# Tuning a minibinder against a Nocardia helix-turn-helix protein

The starting design is a 77-residue minibinder that sets its first helix and a later loop against a helix-turn-helix protein from Nocardia, possibly one domain of a longer chain. All structures and outcomes here are model predictions, not experimental results.

Target sequence: MDNTNDIWLTSKEVALRLKVEVCTLDNWAYTGTGPDFIKPGRIRRYALADIIAWEDRLRAEAKLRRQIAQANVRRHVA

Starting design: SSLIPDEIIEELIYNVMDVSVYWNGSPEQKALLKKLAKDPLFGKVERHFRAYRKKNGSPDSEEEVAELAREINAALA

Folding the sequences together gives this model.
Amino acid sequence: MDNTNDIWLTSKEVALRLKVEVCTLDNWAYTGTGPDFIKPGRIRRYALADIIAWEDRLRAEAKLRRQIAQANVRRHVA
Amino acid sequence: SSLIPDEIIEELIYNVMDVSVYWNGSPEQKALLKKLAKDPLFGKVERHFRAYRKKNGSPDSEEEVAELAREINAALA
Repeated sequence: MDNTNDIWLTSKEVALRLKVEVCTLDNWAYTGTGPDFIKPGRIRRYALADIIAWEDRLRAEAKLRRQIAQANVRRHVA
Repeated sequence: SSLIPDEIIEELIYNVMDVSVYWNGSPEQKALLKKLAKDPLFGKVERHFRAYRKKNGSPDSEEEVAELAREINAALA
């Protein structure tokens, strides 16, 4: 049974997972570009499921960019 | 020395953290920021908070907020 919605991470824990500084997470929260979070009691907390979903979106975007680049190369050499 | 209760500094720290989410926050957040921008105490707390955040990132617990509030209050003395 996968209960990743029940696992909450602090900003420090997310920073360790992603190998970034906590201030990077602060900047992402300001711009709305990082993993989703909530503020129970006014301090930011991340559900593990939301971290994973964000990571999956990044992987999908990278795959799409690579597919577009490969299609462009095939068009030029063909 | 500062006679401001630590709890007042704590609330101002939480206000900084509240208005630091999303570039185009809700109308309520923008109104709060505009009101707080007129408060010299909020300005001082915000400056200290930004220095702390650059070094440590935002506080991750109520205990860290309380500790930061005591440090800021001592610095205001």

Along binder helix 1, Glu11 and Asp18 form salt bridges with target Arg42, and Asp18 also pairs with target Lys39. The end of that helix meets target Tyr30. In the later loop, binder Ser58 hydrogen-bonds to target Asp26, while binder Asp60 engages target Ser11 and Lys12.

## Helix 1 and the Asp60 loop

Problem: What do E11A, S20Y and V21F, all in helix 1, do to the starting design?

Solution: Predicted affinity decreases sharply, and the binder can no longer be placed reliably. Alanine cannot keep the salt bridge to target Arg42, and the new rings may crowd target Tyr30 and Phe37. Any of these mutations could be responsible.

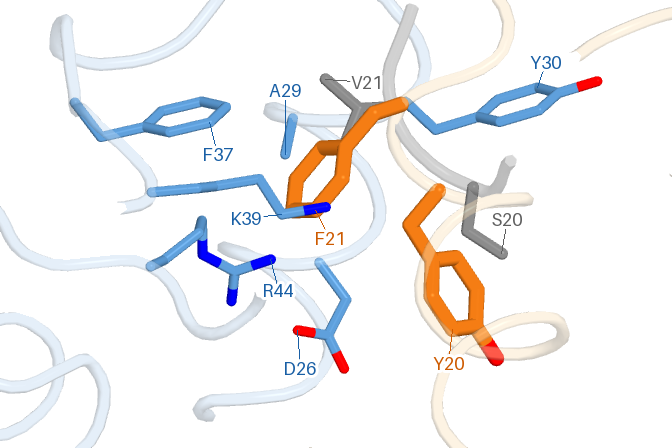
V21F and S20Y near target Tyr30 and Phe37, with old side chains gray, new ones orange and target residues blue. Each close-up shows one of several predicted models, with close polar atoms joined by dashes; the text counts only contacts that most of the models share.

Problem: How about Y22I in helix 1 with N56I in helix 3?

Solution: Predicted binding is reduced. Binder Tyr22 makes backbone hydrogen bonds with target Ala29 and Tyr30, whereas isoleucine only grazes Tyr30, perhaps because its branched shape shifts the helix end. Binder position 56 stays peripheral.

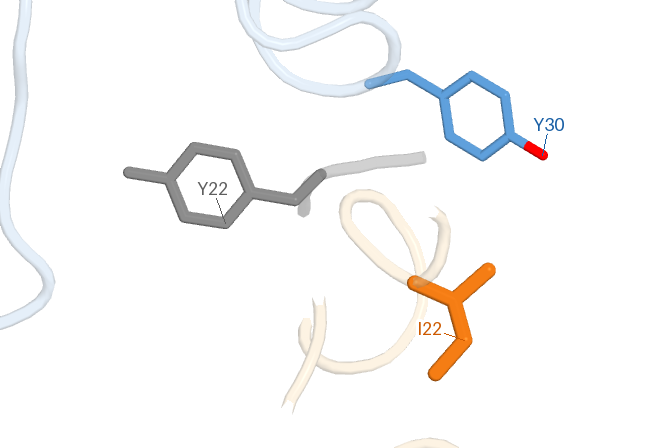
Y22I beside target Tyr30, with the old binder overlaid on the new pose.

Problem: What follows from M17Q in helix 1 and D60H in the later loop?

Solution: The pair is expected to hurt badly, leaving no dependable pose. Binder Met17 had rested against target Ile43, and histidine lacks the negative charge that binder Asp60 offered target Lys12. The starting design remains the running best.

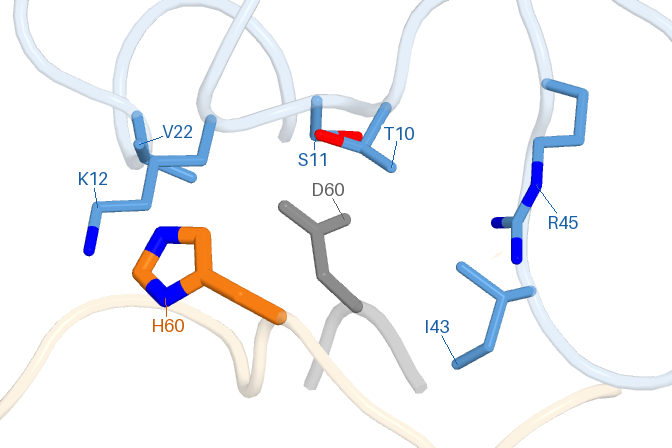
D60H among target Thr10, Ser11, Lys12 and Arg45.

Problem: Where do Y14W and S20Y in helix 1, plus W23N just beyond it, lead?

Solution: Predicted affinity increases greatly, and this becomes the running best. Binder Trp14 lies against target Arg42 and Ile43 as tyrosine did, and binder Tyr20 only skims target Tyr30. Binder Asn23 uses its side chain to hydrogen-bond to the Tyr30 backbone, where tryptophan used its own backbone.

Meanwhile, binder Val21 leaves target Phe37 for Asp26 and gains a backbone hydrogen bond with target Tyr30. This reseating may explain the gain, though the step isolates none of its mutations.

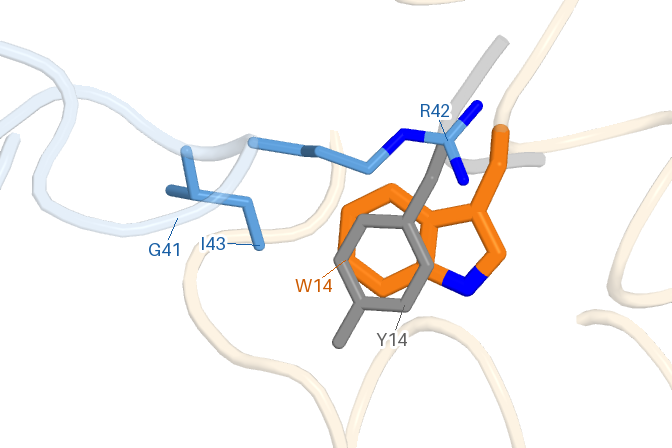
Y14W beside target Gly41, Arg42 and Ile43.

## Around target Lys39, Arg42 and Asp26

Problem: Building on that design, what comes of D18W in helix 1 and G57I in the later loop?

Solution: Predicted binding is much reduced, with no trustworthy placement. Tryptophan removes the charge facing target Lys39 and Arg42, while isoleucine may stiffen a loop where glycine sat near target Val22, Cys23 and Asp26.

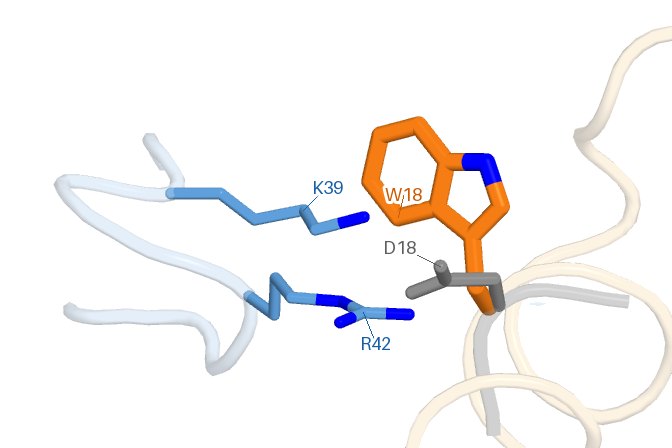
D18W near target Lys39 and Arg42, with the variant overlaid on the earlier pose.

Problem: How do the neighboring loop mutations G57D and S58F fare?

Solution: They are expected to reduce affinity severely, and the pose becomes uncertain. Phenylalanine lacks the hydroxyl through which binder Ser58 bonded to target Asp26, and the new aspartate may repel that same acidic residue.

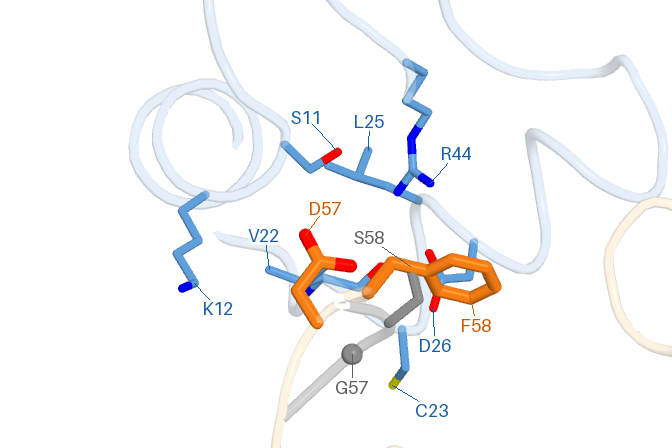
S58F and G57D near target Val22, Cys23 and Asp26, with the variant superimposed on the earlier pose.

Problem: What if D18Y in helix 1 accompanies R53N in helix 3?

Solution: Predicted affinity decreases steeply, and no reliable complex emerges. Binder Asp18 had paired with target Lys39 and Arg42, and binder Arg53 with target Asp26. Neutral replacements cannot supply those salt bridges.

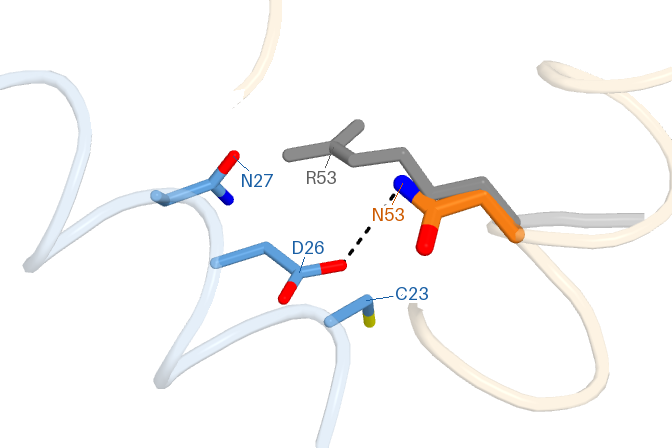
R53N beside target Cys23, Asp26 and Asn27.

Problem: What is the effect of N23D after helix 1, Q29M in helix 2 and R53L in helix 3?

Solution: Together they are expected to hurt considerably. Aspartate still touches target Tyr30 but cannot donate asparagine's hydrogen bond to its backbone. Leucine gives up the salt bridge to target Asp26 and the hydrogen bond to target Asn27. Binder position 29, already marginal, has no lasting contact.

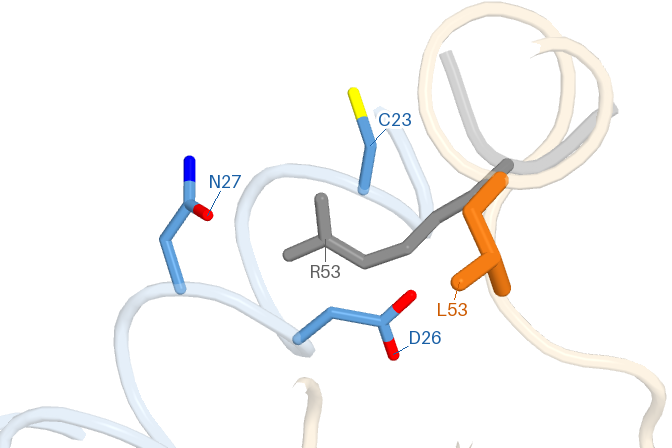
R53L with target Cys23, Asp26 and Asn27.

## The helix end at target Tyr30

Problem: How does helix 1 respond to W14F, N15E and V21F?

Solution: Predicted binding is strongly reduced. Binder Phe14 keeps the contacts with target Arg42 and Ile43, but binder Glu15 loses the hydrogen bond to Arg42 despite its complementary charge. Binder Phe21 stays against target Asp26 without the backbone bond to target Tyr30, suggesting that the ring displaces the helix end.

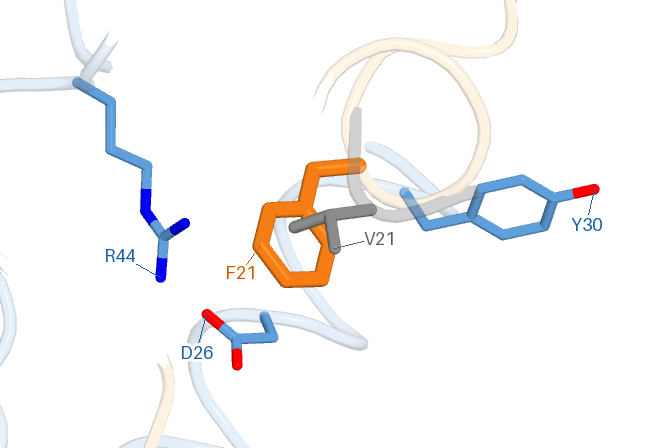
V21F among target Asp26, Tyr30 and Arg44.

Problem: What happens with V19M in helix 1, N23D after it and E62K in helix 4?

Solution: A large decrease in affinity is predicted. Binder Asp23 lets go of target Tyr30, and binder Val21 slips back toward target Phe37. Binder positions 19 and 62 remain peripheral, so the missing asparagine amide is a plausible, unproven cause.

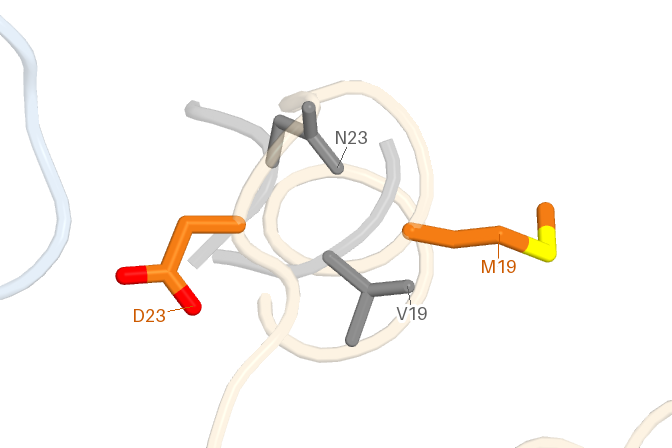
N23D and V19M, with the old binder overlaid on the new pose and no target residue near enough to draw.

Problem: And D18Q and Y22V in helix 1, with N24D in the adjoining loop?

Solution: This step is expected to reduce affinity greatly and yields no credible pose. Glutamine drops the charge facing target Lys39 and Arg42. Valine probably cannot span target Phe37, Lys39 and Arg44 as tyrosine did, and binder Asn24 had hydrogen-bonded to that lysine.

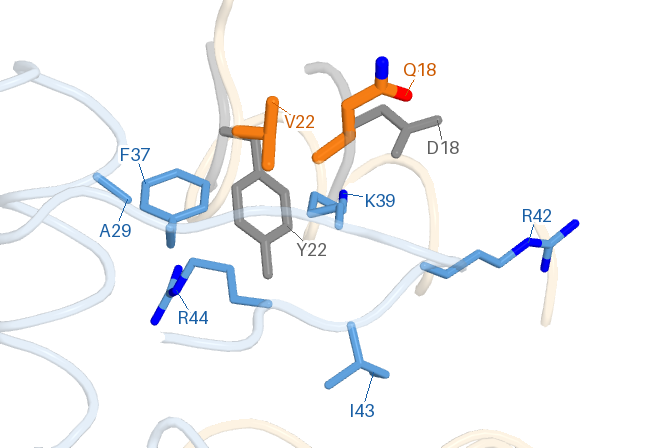
Y22V and D18Q near target Phe37, Lys39, Arg42 and Arg44.

## The later loop and the target's arginines

Problem: What results from Y20I in helix 1, R53Y in helix 3 and D60P in the later loop?

Solution: Predicted affinity decreases markedly, with the binder's position unresolved. Proline lacks the carboxylate and backbone NH of binder Asp60, which had bonded to target Thr10, Ser11, Lys12 and Arg45. The salt bridge from binder Arg53 to target Asp26 also goes, while binder Tyr20 had little contact to lose.

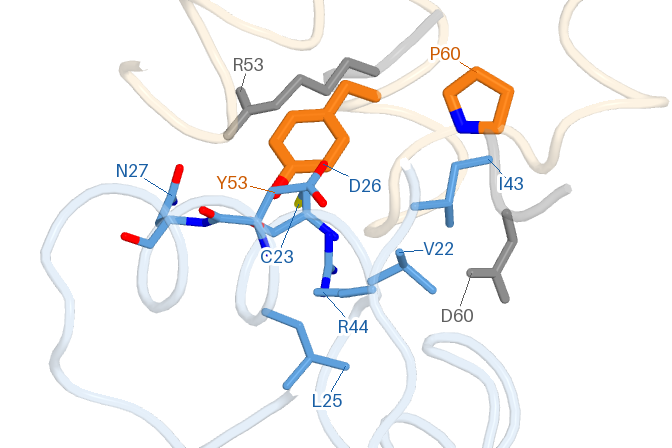
D60P and R53Y with target Asp26, Asn27, Ile43 and Arg44, the variant overlaid on the earlier pose.

Problem: How do D18Y and V21S in helix 1 combine with the loop mutation S61V?

Solution: Predicted binding is heavily reduced, and placement is again unreliable. The salt bridges to target Lys39 and Arg42 are forfeited, and serine offers less surface than valine against target Asp26. Binder Ser61 had only brushed target Ile43 and Arg45.

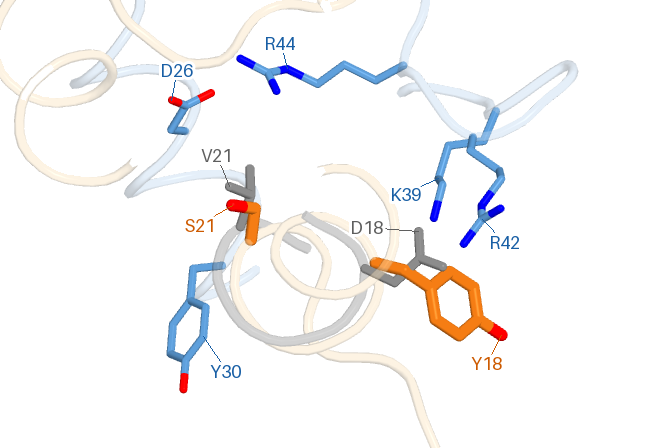
D18Y and V21S near target Asp26, Tyr30, Lys39 and Arg42, with the variant superimposed on the earlier pose.

Problem: What about W14Y in helix 1 with the loop mutation S61E?

Solution: Predicted binding is improved, and both mutations enter the running best. Binder Glu61 forms a salt bridge with target Arg45, which serine scarcely reached, while the restored Tyr14 keeps its place against target Arg42 and Ile43. Binder Ser58 gains a hydrogen bond to target Arg44 as binder Tyr22 loses one. The new charge pair likely contributes, although it is not tested alone.

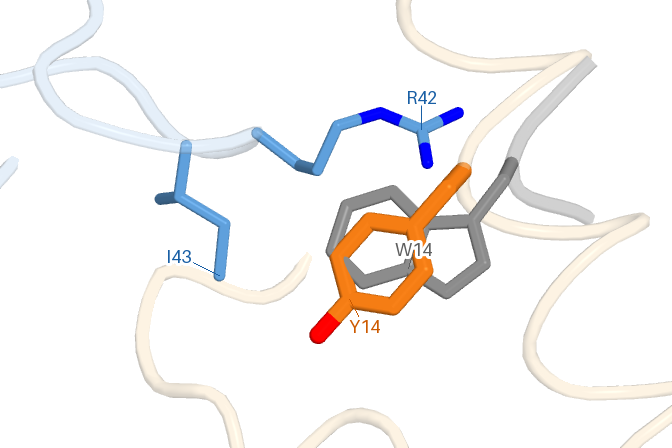
W14Y against target Arg42 and Ile43.

Problem: From there, what do E11R in helix 1 and E64R in helix 4 change?

Solution: They are expected to hurt severely, with no convincing pose. The glutamates had paired with target Arg42 and Lys12, respectively, so arginines probably turn attraction into repulsion.

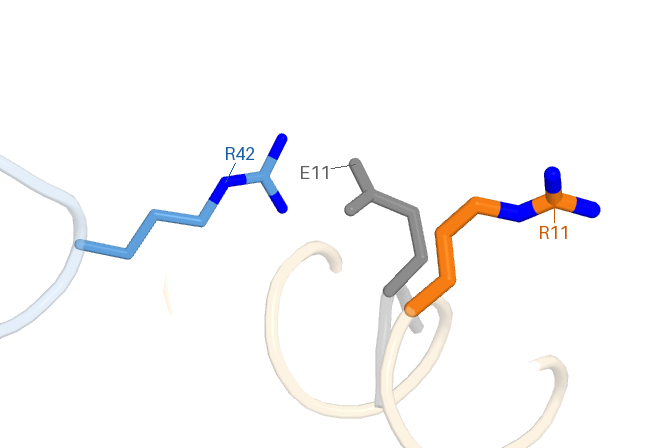
E11R beside target Arg42.

Problem: How do V21Y and N23T, around the end of helix 1, turn out?

Solution: Predicted affinity decreases substantially. Binder Tyr21 settles on target Phe37 and Lys39 instead of Asp26 and Tyr30. Binder Thr23 loses the hydrogen bond to the target Tyr30 backbone, perhaps because its hydroxyl has less reach than asparagine's amide.

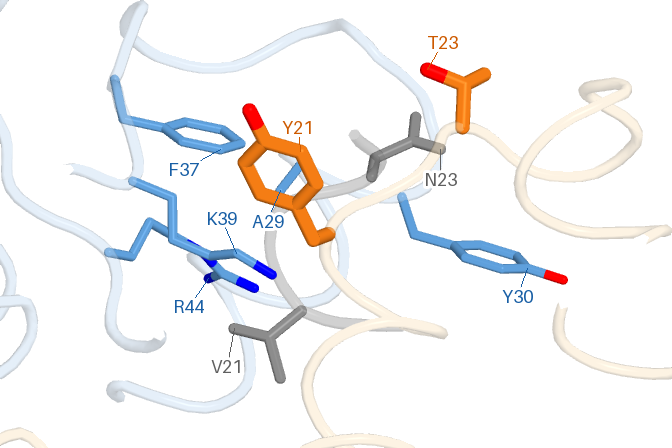
V21Y and N23T near target Tyr30, Phe37 and Lys39, with the old binder overlaid on the new pose.

## The whole interface

The best design overall carries S20Y, W23N and S61E, with position 14 back to tyrosine. Together these are expected to enhance affinity greatly over the start, and the interface is modelled with confidence.

Final design: SSLIPDEIIEELIYNVMDVYVYNNGSPEQKALLKKLAKDPLFGKVERHFRAYRKKNGSPDEEEEVAELAREINAALA

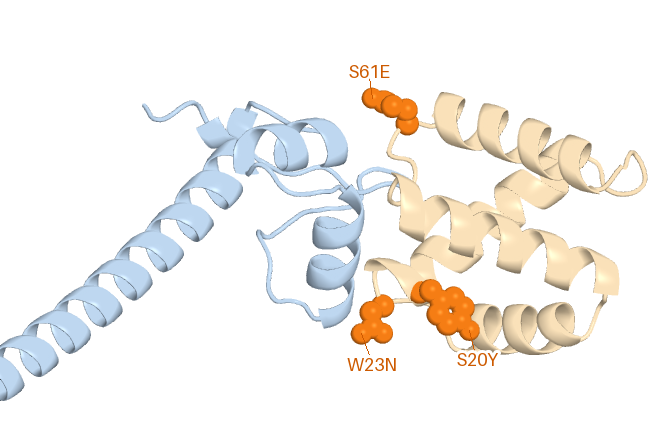
The final complex, with the target pale blue, the binder pale orange and side chains that differ from the start as orange spheres.

The predictions favor acidic binder residues facing the target's basic ones: Glu11 and Asp18 at target Arg42, Asp18 also at target Lys39, Asp60 and Glu64 at target Lys12, and Glu61 at target Arg45. They also favor an aromatic ring at binder position 14 against target Arg42 and Ile43, and binder Tyr22 across target Phe37, Lys39 and Arg44. Near target Asp26 and Tyr30, the preferred binder residues are compact: Val21 for fit, and Asn23 and Ser58 as hydrogen-bond donors.

Because the mutations come in groups, each preference is an inference. With that caution, the predictions argue against neutralizing or reversing the binder's interface acids, putting a ring at position 21, replacing Asn23 with aspartate or threonine, and adding bulk at positions 57 and 58.